Point mutations in a nanobody designed against a DUF861 domain-containing protein

The target was a DUF861 domain-containing protein from Rhodobacterales.

Target sequence: MAARFFALDPHGPQGGIQPGSSIDIANVLSGTPNERSASFASLGARFDVGIFVSDAYEERIDDYPVFEVMVILDGHATAESDDGVVTALEPGRVYLLEPGWSGTWRQSEAVRKFTVVFQP

Starting nanobody (the binder), numbered sequentially along the chain: EVQLVESGGGLVQAGGSLRLSCAASGFTVSKHLMTWYRQAPGKEREWVAAIDSGGNTFYADSVKGRFTISRDNSKNTVYLQMNSLKPEDTAVYYCNVEEKVVRRLFKQYWGQGTQVTVSS

Folding the sequences together gives this model.
């Protein structure tokens, strides 16, 4: 496949954003995420660049398995680590979640974000 | 080995109906998100319909009210009933399943596709 240089559309690829299954429902503490996503590029189940949309929900995270860069496009969330550090996620800001992180993800509204995921 | 085999495509006049089948082997369709996509010449592949492990169904706006996704767990098969077909529905239709490797990272499996041609 030929190498590409292209912009990521903040509303998703031309083929649309479809239901996804990244969020493990067993870890959902409240709300219904109604996960939708699409991939812009990926490399063998090790690397993905995509767009991810979810409704308000809360989730328990234990030992996150990957690096995830989040570029928040719309909406707000908080991530509270088990050691008590609270990070607010806001539109126009970029965040990194590292493997091994544990805590609680809370979103009181829909969030739309670009994501870059890498499994080392 | 995961395999997906689509069938049921063909030539049909506008306003007509077709039923596509996706016979699956190597996994249990009722335990996964199963998705139909389509790709017309010169266009990107787009999602059409999905059915999740709970039996909830989802449709792209362009096909709502005309297409119905369903499954038969005893035959390990997913169906797409396409009614009120339009020339714009002309495409190769693909069945898809994802195997979650880890959160946000999936291995994709695709069938070879079945051609649907809708004449005016």
């Amino acid at each position: 496949m030929a190498a590409r240089f292209f912009a990521l559309d903040p509303h998703g690829p031309q083929g649309g954003i479809q239901p996804g299954s990244s969020i493990d429902i067993a870890n959902v503490l409240s709300g219904t995420p109604n996960e939708r996503s699409a991939s812009f590029a990926s490399l063998g189940a090790r690397f993905d660049v995509g767009i991810f949309v979810s409704d308000a929900y809360e989730e328990r995270i234990d030992d996150y398995p990957v690096f995830e860069v989040m570029v928040i496009l719309d909406g707000h969330a908080t991530a509270e680590s088990d050691d008590g550090v609270v990070t607010a996620l806001e539109p126009g800001r970029v965040y990194l979640l590292e493997p091994g992180w544990s805590g609680t993800w809370r979103q009181s509204e829909a969030v739309r974000k670009f994501t870059v995921v890498f499994q080392p | 080995e995961v395999q997906l085999v689509e069938s049921g495509g063909g030539l049909v006049q506008a306003g007509g109906s077709l039923r596509l089948s996706c016979a699956a082997s190597g996994f249990t369709v009722s335990k996964h998100l199963m998705t139909w996509y389509r790709q017309a010449p010169g266009k990107e592949r787009e999602w059409v319909a999905a059915i999740d492990s709970g039996g909830n169904t989802f449709y792209a706006d362009s096909v709502k009210g005309r297409f119905t996704i369903s499954r038969d767990n005893s035959k390990n098969t997913v169906y797409l009933q396409m009614n009120s077909l339009k020339p714009e529905d002309t495409a190769v239709y693909y069945c898809n399943v994802e195997e979650k490797v880890v959160r946000r990272l999936f291995k994709q499996y695709w069938g070879q596709g079945t051609q649907v041609t809708v004449s005016s």

All structures and outcomes described here were predicted by computation, and none was measured.

The first variant carried R103H in the binder's CDR3, where arginine formed a salt bridge with target E59 and lay against target Y64. Computed binding went down, and the starting design was kept. No reliable pose emerged for the variant. Histidine is shorter and mostly uncharged, so it probably could not replace the ion pair.

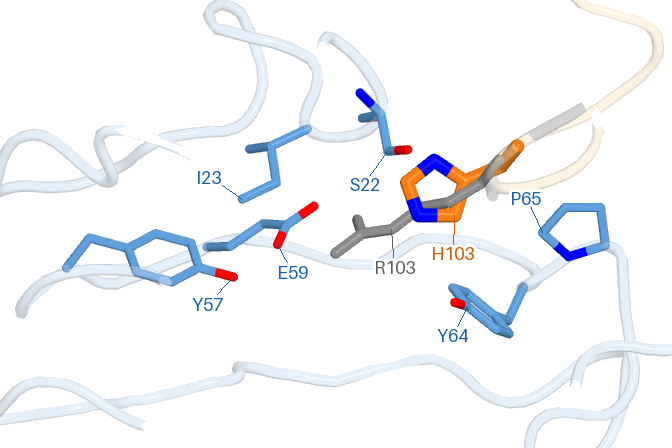
R103H near target E59 and Y64, with the old side chain in gray, the new one in orange and target residues in blue. Only one of the repeated predictions is pictured each time, with dashes for its possible hydrogen bonds; a bond that most other predictions lack is treated as absent in the text.

A50V changed a CDR2 alanine that had no consistent contact with the target. The predicted effect was positive, and this variant became the best design so far. Valine rested against target P19, while binder W47 gained contact with target I17 and binder R104 with target E68. The slightly larger nonpolar side chain may have filled spare room beside the proline ring.

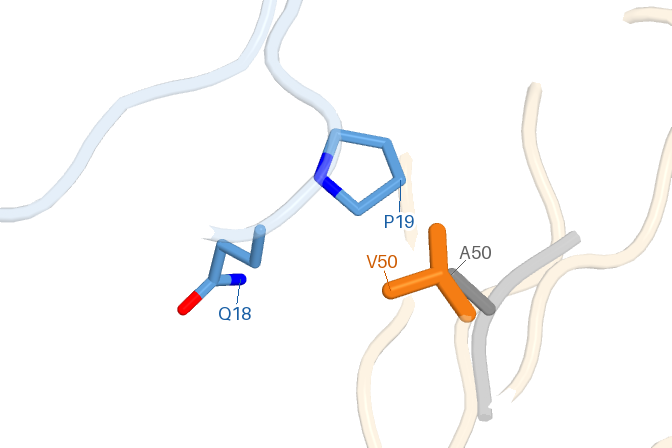
A50V with target Q18 and P19.

R104H replaced a CDR3 arginine that touched target F52 and V117, hydrogen-bonded to Y64 and paired with E68, while lying near the like charge of target K113. The result was a predicted gain, and the mutation was carried forward with A50V. Histidine retained the F52 and V117 contacts and hydrogen-bonded to target E68 and S22, with its backbone also engaging S22. Binder L105 now reached target D48. A largely neutral ring plausibly satisfied E68 without being repelled by K113.

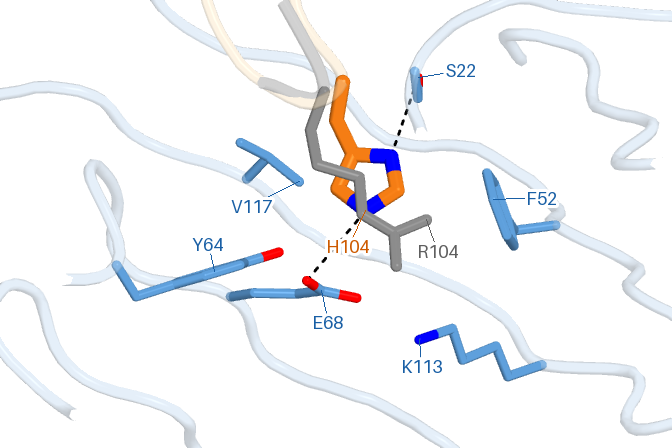
R104H among target S22, F52, Y64, E68, K113 and V117.

K100G removed a CDR3 side chain that lay along target S22, at a position hydrogen-bonded to the backbone of target S21 and S22. Computed binding fell sharply. The variant could not be placed on the target with confidence. Losing the lysine probably released an anchor, and glycine may also have made the loop more flexible.

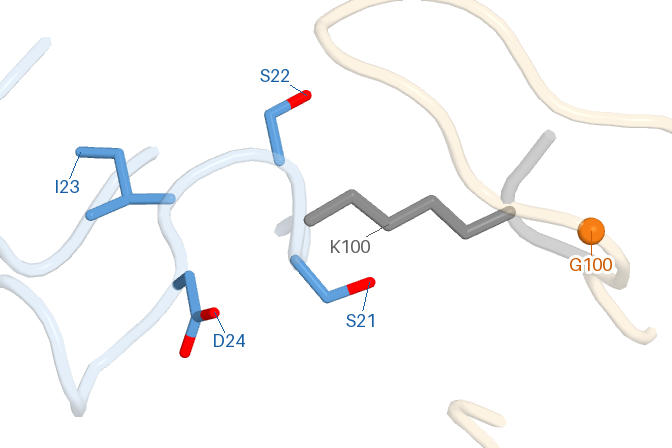
K100G laid onto the earlier design's pose, beside target S21, S22, I23 and D24.

E98R reversed the charge of a CDR3 residue that had no regular partner on the target. The variant was superior by the score and became the best design so far, now carrying A50V/E98R/R104H. Arginine lay against target Q18 and hydrogen-bonded to it, although binder F106 lost contact with target S22. Its length and hydrogen-bond donors likely let it engage an amide that glutamate had left untouched.

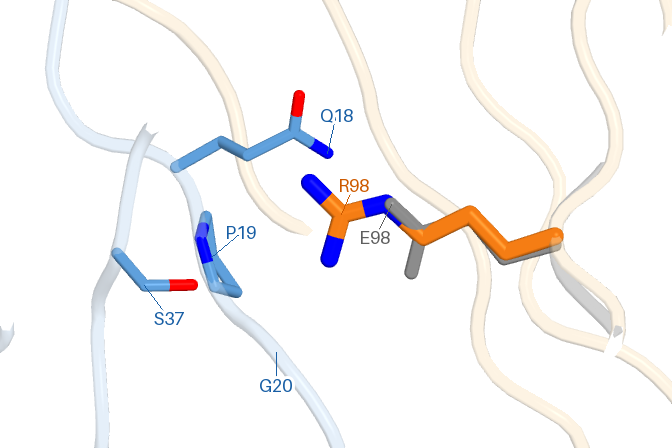
E98R with target Q18, P19, G20 and S37.

G54S added a small polar side chain at a CDR2 position without lasting target contacts. Computed binding was essentially unchanged, and glycine was retained. Serine found no partner either, consistent with a position outside the interface.

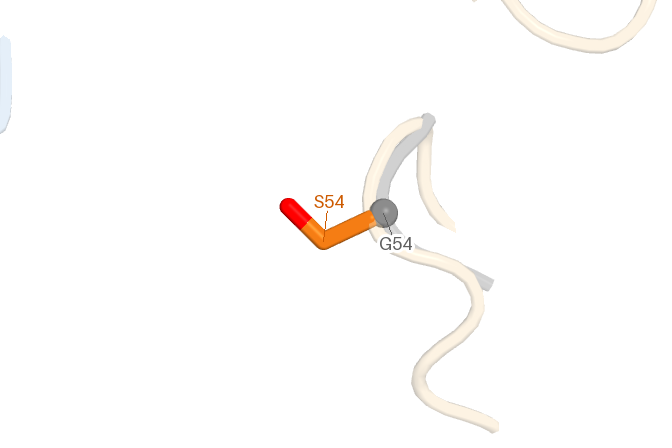
G54S, with no target residue close enough to be drawn.

R103S shortened the CDR3 arginine, which in the best design so far touched target S22, I23 and Y64 and paired with E59. A large predicted loss followed. Serine touched and hydrogen-bonded to Y64, but the salt bridge was gone. Binder W47, K100 and H104 lost hydrogen bonds to target I17, S21 and S22, respectively, although binder R98 gained bonding to target S37. The arginine thus appeared to steady the interface beyond its own contacts.

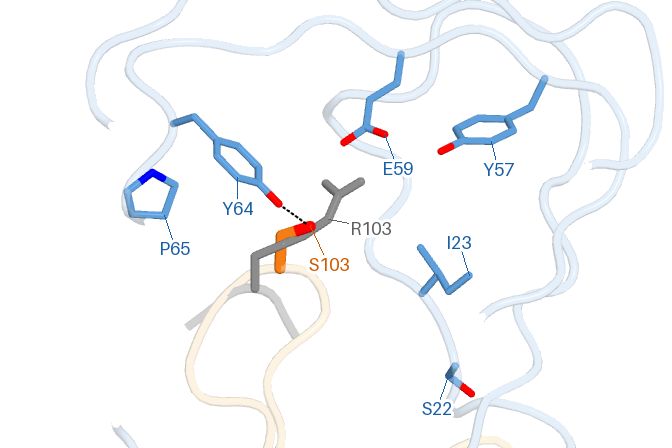
R103S near target S22, I23, E59 and Y64.

R103N put an amide in place of the same arginine, the partner of target E59, S22, I23 and Y64. The predicted effect was strongly negative. Asparagine kept only the Y64 contact. Binder F106 returned to target S22, but binder K100 lost its hydrogen bond to target S21. Together with histidine and serine, this suggested that polarity was insufficient without the reach and positive charge needed to pair with E59.

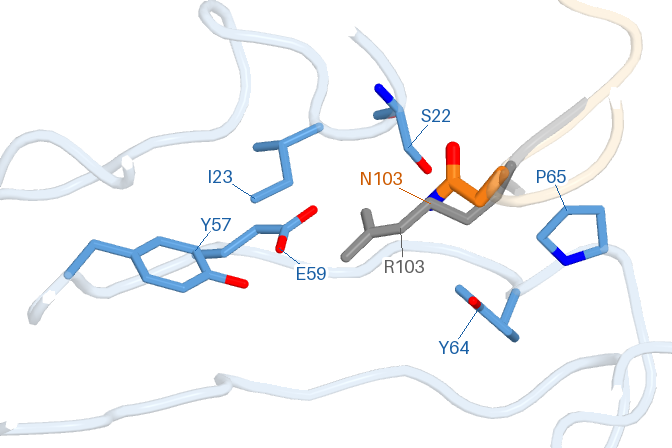
R103N with target S22, I23, E59 and Y64.

V50Q exchanged the CDR2 valine, by then only grazing target Q18 and P19, for a longer polar residue. The variant was far inferior by the score. Glutamine lay against P19 and hydrogen-bonded to Q18 and the P19 backbone. However, binder T35 lost its own bond to Q18, and binder L33 and W47 lost contact with target G20 and G16, respectively. The larger side chain seemed to make its bonds at the expense of its neighbors, in a space better suited to valine.

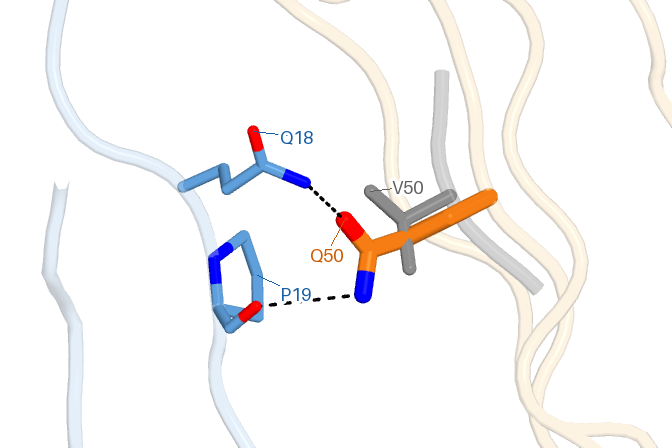
V50Q beside target Q18 and P19.

V101N made a polar residue of the CDR3 valine that rested on target A45. Computed binding dropped steeply. Asparagine hydrogen-bonded to the A45 backbone, but binder K100 came away from target S22 and binder R103 from target I23. Trading a nonpolar contact for that bond may have shifted the loop away from its other partners.

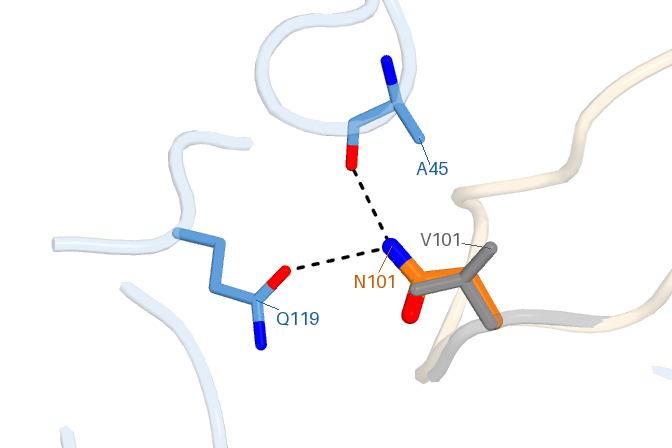
V101N near target A45 and Q119.

T35H placed a ring at the end of CDR1, where threonine hydrogen-bonded to target Q18. This gave a large predicted loss. Histidine made only marginal contact with Q18, and the framework contacts rearranged. Binder W47 still touched target G15 but lost its backbone hydrogen bond there, binder E46 moved from G15 to target Q14, and binder E44 left Q14 for a salt bridge with target R4. The ring was probably too bulky to preserve the original fit.

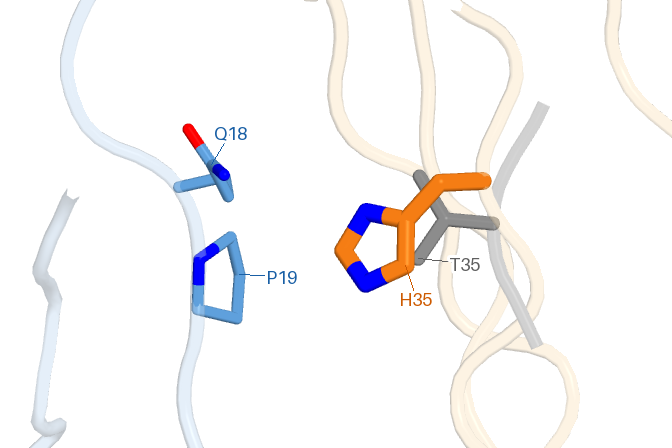
T35H with target Q18 and P19.

H104I substituted an aliphatic side chain for the CDR3 histidine, which touched target F52 and V117, hydrogen-bonded to E68 and bound S22 through its backbone. The predicted effect was negative. Isoleucine kept the S22 bond and lay against F52, V117 and target T115, but could not bond to E68. Binder V102 gained contact with target Q119 and binder R103 a bond to target Y64, while R103 left target I23 and binder K100 lost its bond to target S21. Nonpolar contact apparently did not make up for the missing polar interactions.

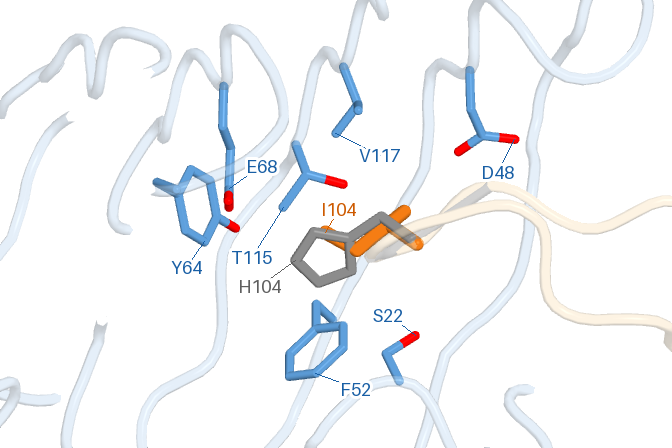
H104I among target S22, F52, E68, T115 and V117.

L105K introduced a charge at the CDR3 leucine that nestled among target A45, R46, F47, D48 and V117. Computed binding went down markedly. The prediction did not settle on a dependable pose. Despite the nearby D48, this largely nonpolar site probably favored a branched hydrocarbon over a charged amine that would have to shed water.

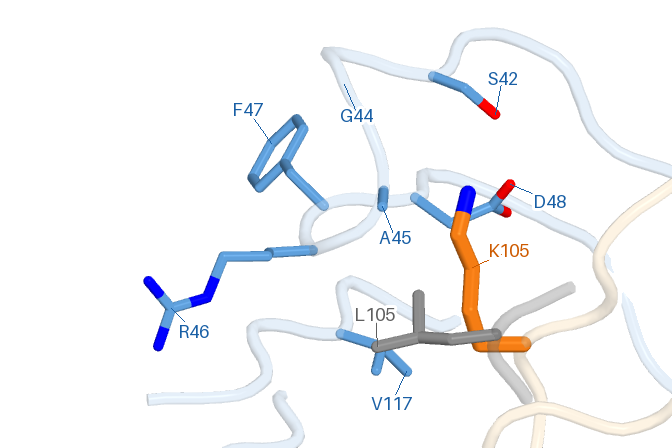
L105K with target A45, R46, F47, D48 and V117.

F58Q removed the CDR2 aromatic ring that lay on target P19. The variant was inferior by the score. Glutamine still touched P19, and binder V50 made firmer contact with it, but binder L33 lost target G20. Aromatic rings stack well on proline, and a flexible amide was likely a poorer substitute.

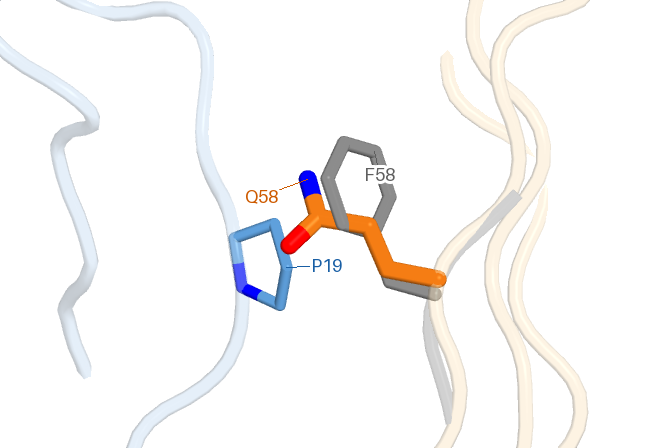
F58Q beside target P19.

K100W put a bulky aromatic residue in place of the CDR3 lysine that touched target S22 and bonded to the S21 and S22 backbone. The predicted loss was large. Tryptophan lay against both serines without hydrogen-bonding to them. Binder R103 lost its contact with S22, binder H104 its backbone bond to S22, and binder W47 its bond to target I17. Since glycine had also fared poorly, the site seemed to need lysine's slender shape and hydrogen bonding, which bulk could not replace.

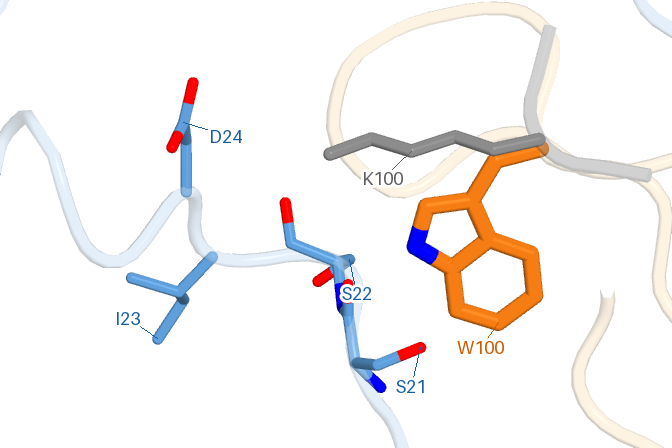
K100W near target S21, S22, I23 and D24.

L33I moved the branch point of the CDR1 leucine that touched target G20. Computed binding decreased. Isoleucine contacted both G20 and target S21, while binder R98 exchanged its hydrogen bond to target Q18 for one to the backbone of target P19. That shift may have been costly, although the contacts did not clearly explain the result.

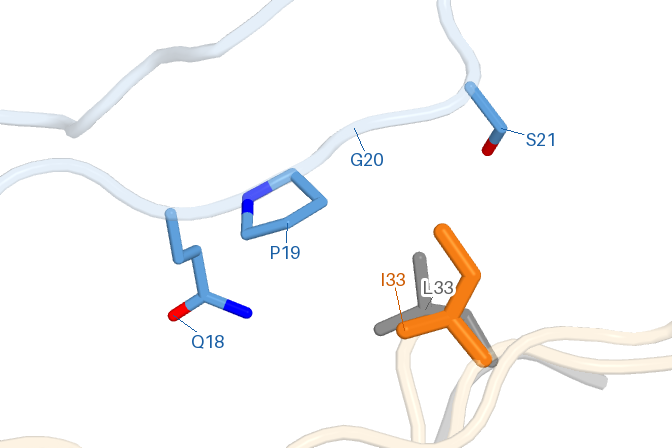
L33I with target Q18, P19, G20 and S21.

H104V placed a small branched residue at the CDR3 histidine that engaged target S22, F52, E68 and V117. The predicted effect was strongly negative. Valine kept only the V117 contact, and binder R103 lost target I23. Like isoleucine, it could not bond to E68, and it also gave up F52 and the backbone bond to S22, which may explain its larger penalty.

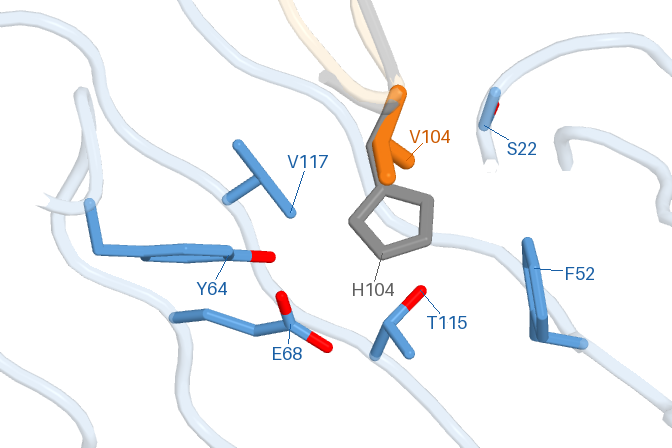
H104V near target S22, F52, E68 and V117.

The best design overall carried A50V/E98R/R104H. It was far superior to the starting design by the score, and its interface was predicted with confidence.

Final nanobody sequence: EVQLVESGGGLVQAGGSLRLSCAASGFTVSKHLMTWYRQAPGKEREWVAVIDSGGNTFYADSVKGRFTISRDNSKNTVYLQMNSLKPEDTAVYYCNVREKVVRHLFKQYWGQGTQVTVSS

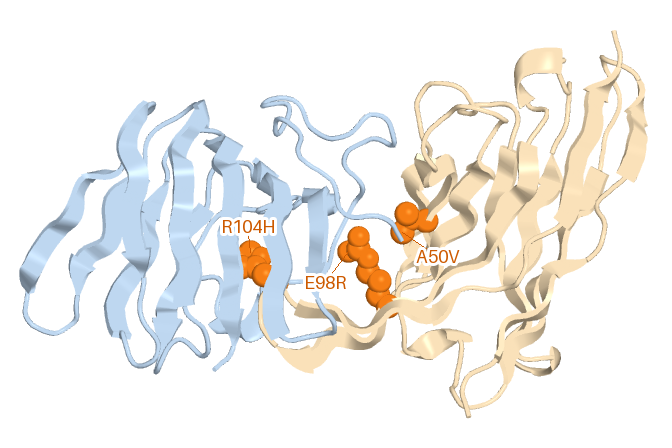
The final complex, with the target in pale blue, the binder in pale orange and the side chains that differ from the start as orange spheres.

The predictions favored a binder that held two parts of this target. Along the target loop from Q14 to G20, they preferred a small hydrogen-bonding residue at binder position 35 and arginine at 98, both engaging target Q18. They also favored a compact nonpolar residue at binder position 50, an aromatic ring at 58 against target P19, and leucine at 33 against target G20. Framework residues Y37, E44, E46 and W47 also contacted this loop, but were not varied.

In CDR3, the predictions favored lysine at binder position 100 for the backbone of target S21 and S22, and arginine at 103 for target E59. Nonpolar residues were preferred at 101, against target A45, and at 105, against target A45 to D48 and V117. Position 104 was best served by histidine, which touched target F52 and bonded to E68 without bringing a full positive charge near K113. The changes to avoid were longer or bulkier polar residues at 35 and 50, polar or charged residues at 101 and 105, aliphatic residues at 104, and loss of the long basic side chains at 100 and 103. New hydrogen bonds brought no predicted gain when they came at the cost of several neighboring contacts.